# Editing a minibinder against a gammaproteobacterial ATP-dependent zinc protease

Target protease sequence (possibly a single domain): MINTKNKTLIGSREVIFFPQLGITLRAKIDTGAKTSSLHATHLQVIEKNDQEWVSFTTLTEAKGKTSSVHCEFPVYDHRQVRSSNGQAHWRYVIEAEILLGKTKQKIELTLADRSKMQYPMLLGRTAMNQHFLVAPGKTYLQGSLSPFVSLENKCT

Starting binder, 67 residues in three helices: SILSIKNEIGMAMNFVFADEPDNAKIVKELYEELESFNEKELKRALKIMKELVPIVKEIEKEEKEKQ

Folding the sequences together gives this model.
């Protein structure tokens, strides 16, 4: 029997905080995707202390605005991933901590240019399995980009 | 929970510092200071953030009226 007592309920969209990057962004909660994805542009591989790092630009969202943020983070992996249209692409992967509601975890994130997508981040099944139940008809159950706003009034 | 308090503070810091040129760096550095806080200290920090958010909104309203 699967124990659901301590699982956090999340909607189809949530706000995620990345303490190692200092950013918050809206994520699409996608049960059809295995691995999570984070918006990245201007991606370059660099070397620090005999280890590969990736340098990239991503986004932070606050106050109804979006700002570009430069990040450098250790490379976790470099692998081919298949997009929703079936094409395979080489993607760099980072492993970063996220906070979503009462849950902190390290997740794998493929880095991709999501500038044409509605959301700068996609949360996949590997990030959901241990901690979350999904209510697909709800959004922002764990908070919005407007801090300290009642959840009952978030969907107008 | 301690983690939900840390998350609320992190999201509030992103709101408070959103207009700063180095906002993500400021938020990262401030969050690193919170990692050593106990639950009592975190609850106090959260109360402070709840007081700061309306002040930031009022400052923005005043700047808008001067334009």
């Amino acid at each position: 029997m699967i124990n659901t007592k301590n699982k956090t309920l999340i909607g189809s969209r949530e706000v995620i905080f990345f303490p190692q990057l200092g950013i918050t962004l809206r994520a699409k909660i996608d049960t059809g995707a295995k691995t999570s994805s984070l918006h990245a542009t201007h991606l370059q591989v660099i070397e620090k202390n005999d280890q590969e790092w990736v340098s990239f630009t991503t986004l932070t969202e606050a106050k109804g605005k979006t700002s570009s943020v430069h990040c450098e983070f250790p490379v976790y992996d470099h692998r081919q991933v298949r997009s929703s249209n079936g094409q395979a692409h080489w993607r760099y992967v980072i492993e970063a901590e996220i906070l979503l509601g009462k849950t902190k975890q390290k997740i794998e994130l493929t880095l991709a240019d999501r500038s044409k997508m509605q959301y700068p981040m996609l949360l996949g099944r590997t990030a959901m399995n241990q901690h979350f139940l999904v209510a697909p008809g709800k959004t922002y159950l764990q908070g919005s980009l407007s801090p300290f706003v009642s959840l009952e009034n978030k969907c107008t | 929970s301690i983690l939900s308090i840390k998350n609320e503070i992190g999201m509030a810091m992103n709101f408070v510092f959103a207009d700063e040129p180095d906002n993500a760096k400021i938020v990262k550095e401030l969050y690193e200071e919170l990692e050593s806080f106990n639950e009592k200290e975190l609850k106090r920090a959260l109360k402070i953030m709840k007081e700061l958010v309306p002040i930031v909104k009022e400052i923005e309203k005043e700047e808008k009226e001067k334009q």

The site combined target strands, carrying V15, F17, I23, T24 and L99, with loops carrying K63, K102 and F148. Binder helix 1 ran from target K102 to K63, helix 2 lay against F17 and G22, and helix 3 faced F148. The structures and binding effects below were all computed, so however believable, they remain predictions.

## Contacts across the three helices

The first mutant carried K6->Q in helix 1, where the lysine had only grazed target L99. Per the model, binding moved downward relative to the starting design. The glutamine brushed target F17, and binder N14 lost its contact with target I23. Such small shifts did not clearly explain the drop.

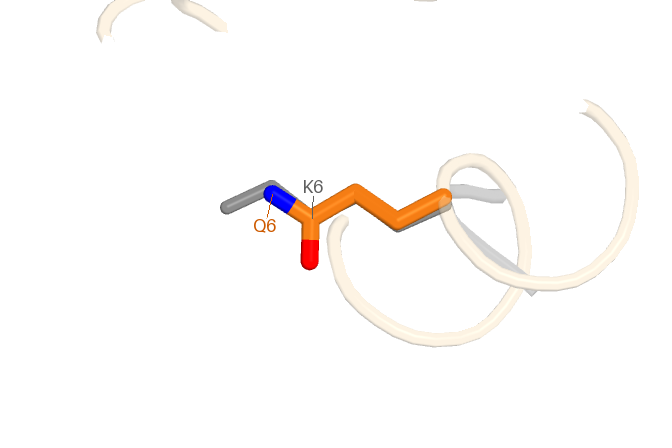
K6->Q, with no target residue near enough to draw; in close-ups the old side chain is gray, the new one orange and target residues blue. Each close-up shows one of several predicted models, with close polar atoms joined by dashes; only those that persist from model to model count as bonds in the text.

K57->E reversed the charge of a helix 3 residue that had no consistent contact with the target. The edit was predicted to favor binding, and this mutant became the current lead. The glutamate just reached target L151, while binder L46 and M49 came away from target F148. No new salt bridge accounted for the gain, though an acid may be more comfortable than a lysine near this lysine-rich site.

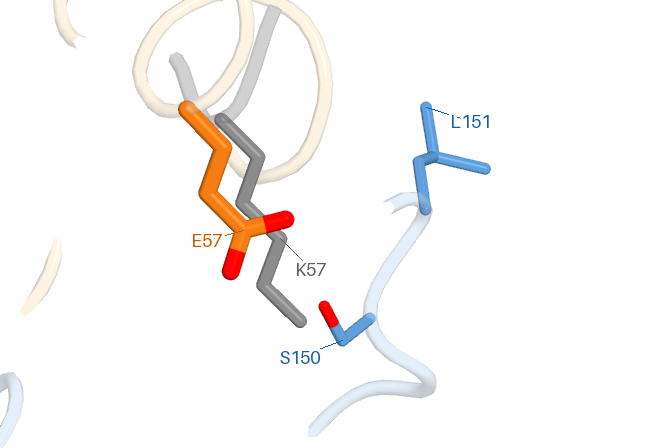
K57->E, shown with target S150 and L151.

A24->P replaced an alanine early in helix 2 that rested on target V69. It would seem from the prediction that this left affinity far lower. The proline touched target I23 as well as V69. Proline lacks a backbone NH and is bulkier than alanine, so it may have strained the helix or crowded a close approach to the target.

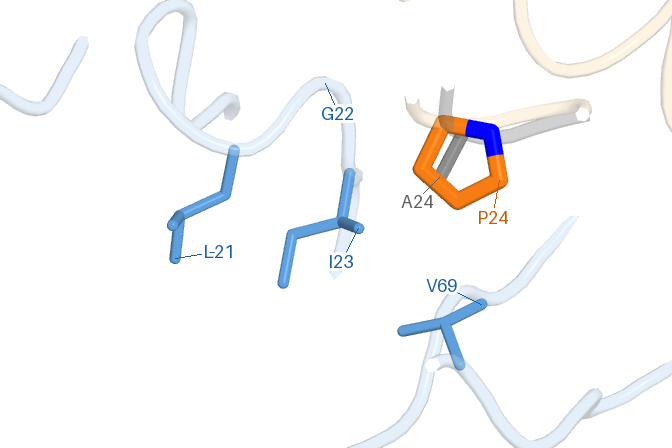
A24->P, shown with target L21, G22, I23 and V69.

## Helix 1 along the target's strands

L3->Y changed a leucine lying against target K102 and K104. Predicted affinity improved, so Y3 joined E57 in the current lead. The tyrosine kept target K104 and traded K102 for L99, and binder E57 now sat near the like-charged target E152. The ring probably suited this spot because it could cover both a leucine and the nonpolar stem of a lysine while leaving its hydroxyl in water.

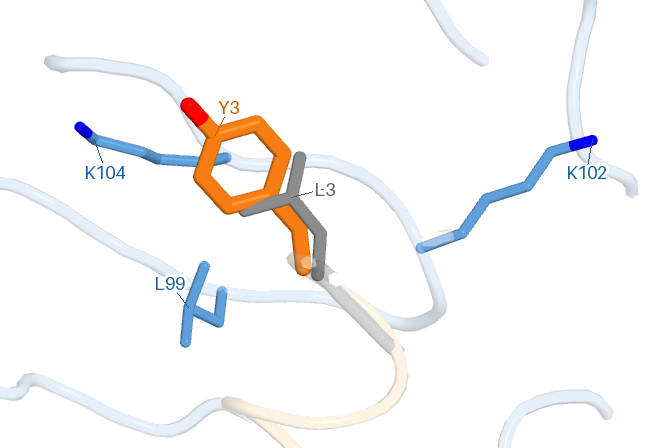
L3->Y, shown with target L99, K102 and K104.

M11->L swapped a flexible methionine, in contact with target V15 and T24, for a branched side chain of similar size. In the model, the complex held together about as before, and M11 was retained. Leucine kept only target T24, and binder E57 moved away from target E152. Either hydrophobic side chain appeared adequate here.

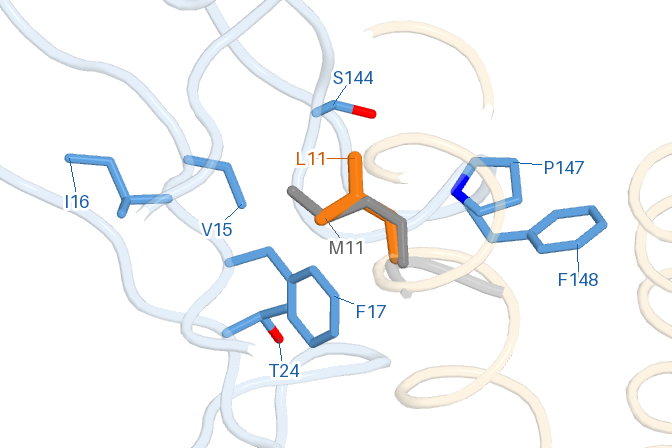
M11->L, shown with target residues including V15, T24 and P147.

N14->S shortened an asparagine that lay on target I23 and T24 and hydrogen bonded to target T60. Computed binding moved neither up nor down to any clear degree, and the edit was set aside. Serine kept just the T24 contact. Binder A18 reached target A62 and binder N23 hydrogen bonded to target S67, while binder A12 and K50 left target F148. These gains and losses may have balanced.

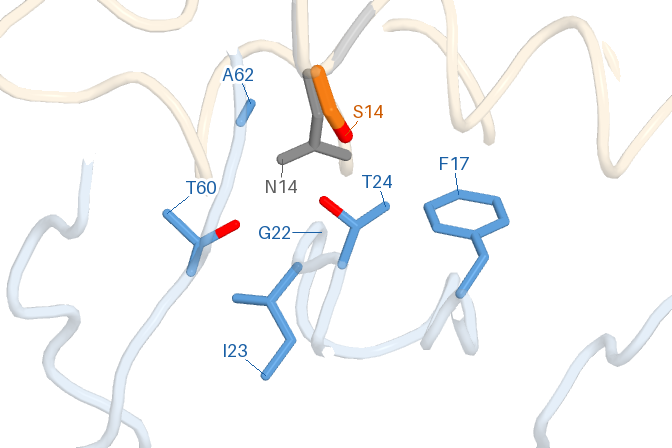
N14->S, shown with target residues including I23, T24 and T60.

K6->I put a hydrophobic residue where the lysine skimmed target F17 and L99. The edit was predicted to disfavor binding. Isoleucine settled against target L99, binder Y3 picked up target K102, and two acid-to-acid approaches disappeared. All of that looked helpful, so the contacts left the result unexplained.

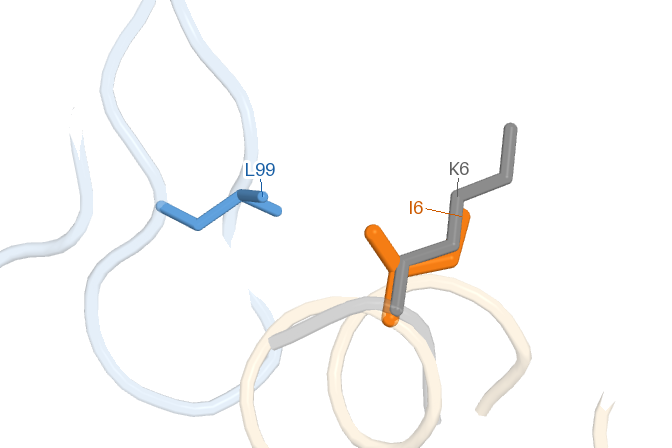
K6->I, shown with target L99.

N14->I removed the amide that hydrogen bonded to target T60, at the position covering target I23 and T24. It would seem that this left predicted affinity about where it was, and N14 stayed. Isoleucine preserved both packing contacts, and the backbone of binder F15 gained a hydrogen bond to target K63. The T60 bond looked dispensable, perhaps because it merely replaced a bond to water.

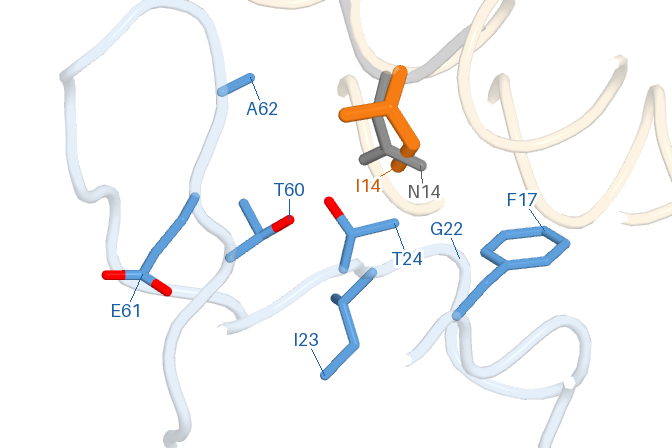
N14->I, shown with target residues including I23, T24 and T60.

N14->T offered a small, branched hydroxyl side chain in place of the asparagine's contacts with target I23, T24 and T60. Predicted affinity was maintained, and the current lead did not change. Threonine leaned on target T24 and hydrogen bonded to it, while binder F15 met target P147. The position evidently accepted small and medium side chains, polar or not.

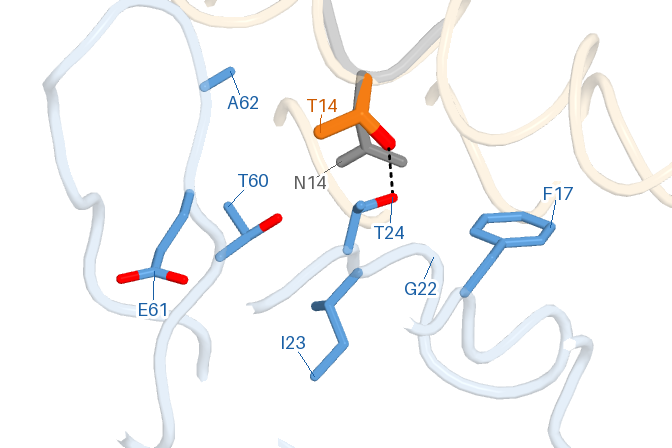
N14->T, shown with target residues including I23, T24 and T60.

N7->Y enlarged a residue that touched target L99 and hydrogen bonded to the backbone of target G101. Owing to this edit, the modelled complex strengthened, and the current lead now carried Y3, Y7 and E57. The tyrosine nestled among target V15, L99, L100, G101 and Q142 and hydrogen bonded to the V15 backbone. Binder Y3 also gained target K102, and binder M11 gained target G143. The ring likely filled a largely nonpolar hollow that asparagine had only partly occupied, with enough length to reach a new backbone partner.

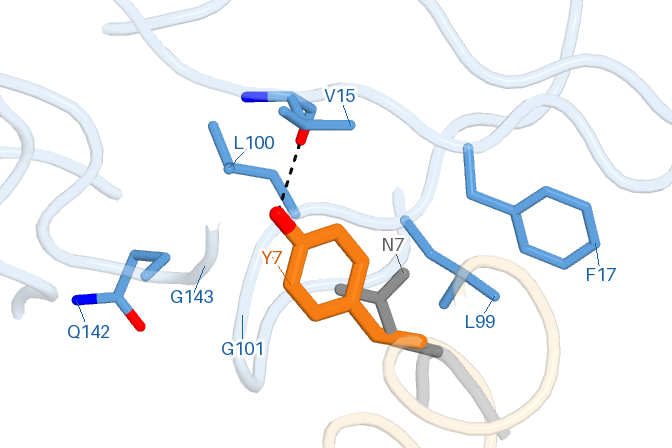
N7->Y, shown with target residues including V15, L99, L100, G101 and Q142.

N14->Y tried the same substitution two turns along the helix, where the asparagine still contacted target I23, T24 and T60. Per the model, binding fell steeply relative to the current lead. The tyrosine left target I23 and T24 and lay against T60, E61 and A62, and a new backbone hydrogen bond from binder F15 to target K63 did not compensate. Since serine, threonine and isoleucine had all been tolerated, the ring was probably too large for the space.

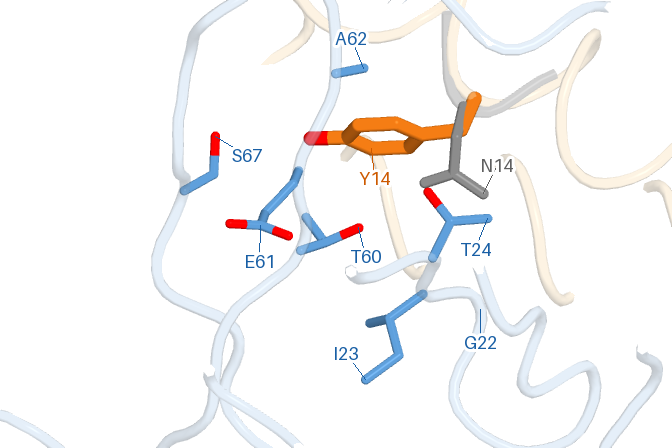
N14->Y, shown with target residues including T24, T60, E61 and A62.

M11->L was repeated alongside Y7, with the methionine now touching target V15, G143, S144 and P147. The edit had a neutral influence on predicted binding and was not kept. Leucine held target V15 and G143 and added T24, but lost S144 and P147. Again, the exact shape of this hydrophobic residue seemed to matter little.

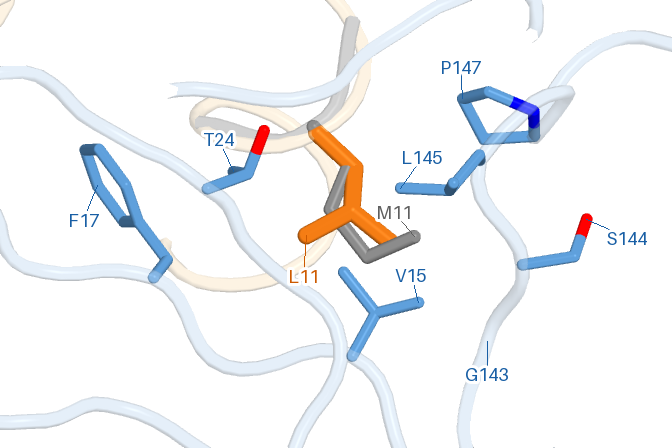
M11->L beside binder Y7, shown with target residues including V15, T24, G143 and P147.

K6->Q was also repeated, the lysine still making only glancing contact with target F17 and L99. This time the edit appeared to leave computed affinity where it was, and K6 remained. Glutamine rested on target L99. The same edit had been predicted to hurt the starting design, so its effect seemed to depend on the surrounding residues, in a way the contacts did not reveal.

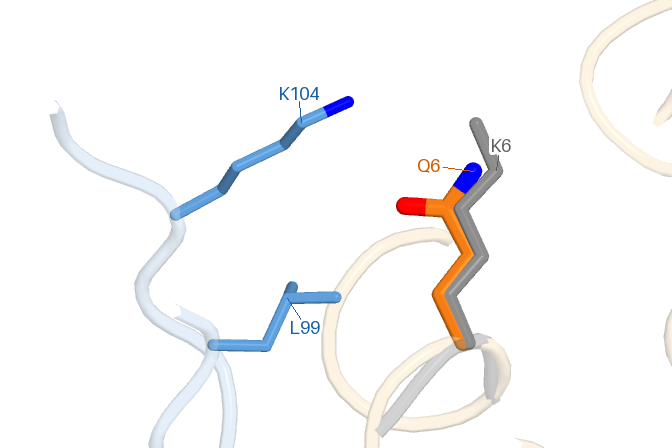
K6->Q beside binder Y7, shown with target L99 and K104.

Y7->D put a short acid in place of the ring that contacted target V15, L99, L100, G101 and Q142 and bonded to the V15 backbone. Predicted affinity worsened sharply. Aspartate touched target L99 and formed a salt bridge with target K104, but the whole binder shifted. Binder Y3 lost target K104, binder S4 lost target K102, and binder M11 slid from target V15 to F17 and L99. An exposed salt bridge was apparently a poor substitute for a ring that filled the hollow and helped position the helix.

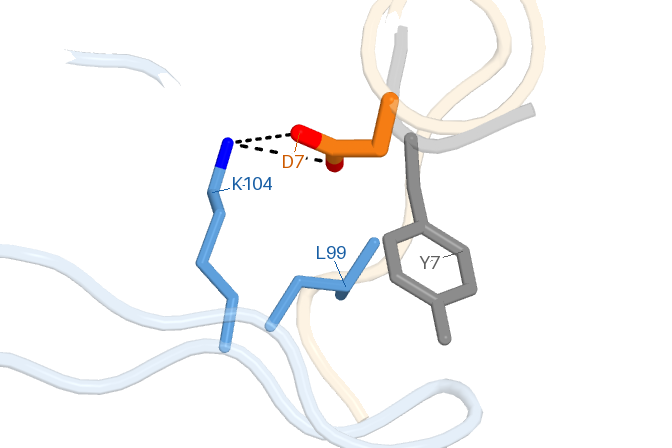
Y7->D, with the old binder laid onto the new pose, shown with target L99 and K104.

## Helix 2 and the N-terminus

A24->K introduced a long, charged side chain where the alanine met target V69. Owing to the edit, the modelled complex weakened. Lysine touched target G22 and V69, and binder K28 reached target L21, but no salt bridge formed. Together with the proline result, this suggested a snug spot best served by a small, helix-friendly residue.

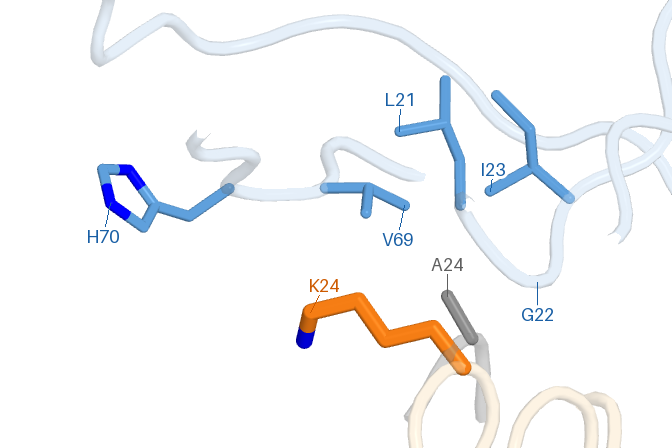
A24->K, shown with target L21, G22, I23, V69 and H70.

S1->D added a negative charge at the binder's N-terminus, where the serine only just reached target K102. Computed binding did not move appreciably, and S1 was kept. The aspartate lay against target K102 without forming a salt bridge. A mobile, solvent-exposed chain end probably had little to gain from the nearby charge.

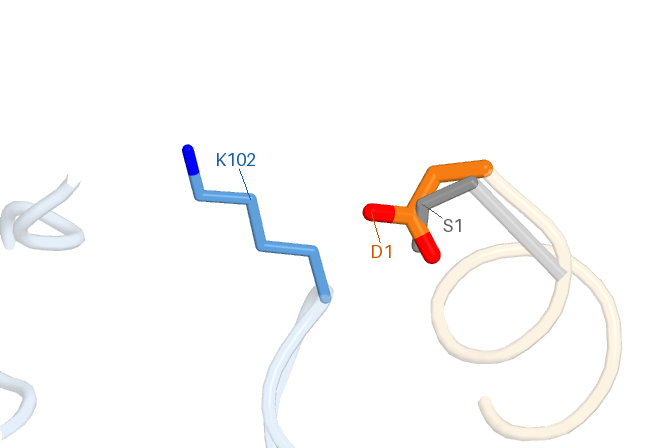
S1->D, shown with target K102.

## The interface as a whole

The best design combined L3->Y, N7->Y and K57->E. It was predicted to bind far better than the start, with a confidently modelled interface.

Final binder sequence: SIYSIKYEIGMAMNFVFADEPDNAKIVKELYEELESFNEKELKRALKIMKELVPIVEEIEKEEKEKQ

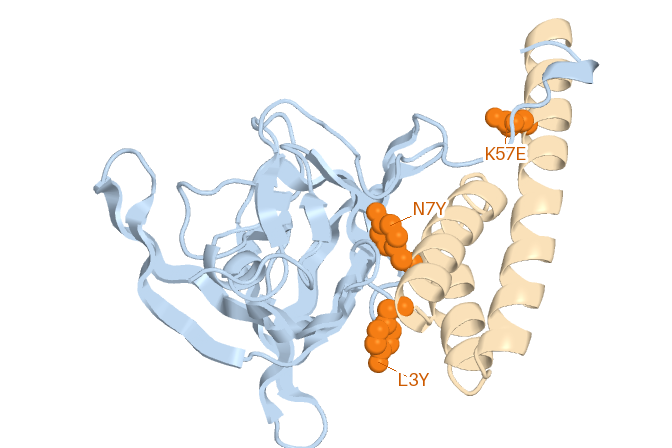
The whole final complex, with the target pale blue, the binder pale orange and the side chains that differ from the start as orange spheres.

The predictions favored tyrosines on helix 1 flanking target L99: binder Y7 reaching into the hollow by target V15 and bonding to its backbone, and binder Y3 lying over target K102 and K104. Binder position 11 accepted methionine or leucine, position 14 needed only a small or medium side chain, and position 24 did best with alanine. Glutamate was favored over lysine at binder position 57, and nothing tried beat lysine at position 6, both for unclear reasons.

Binder V27 and Y31 covered target F17, binder V53 met target F148, and binder D19 and E60 paired with target K63 and K65. These positions were never edited, so their importance was untested.

The predictions argued against a short acid at binder position 7, a tyrosine at 14, proline or lysine at 24, and isoleucine at 6. Extra contacts alone were an unreliable guide: the model favored aromatic bulk where the target appeared to have room, and compact side chains against its G22 to T24 strand.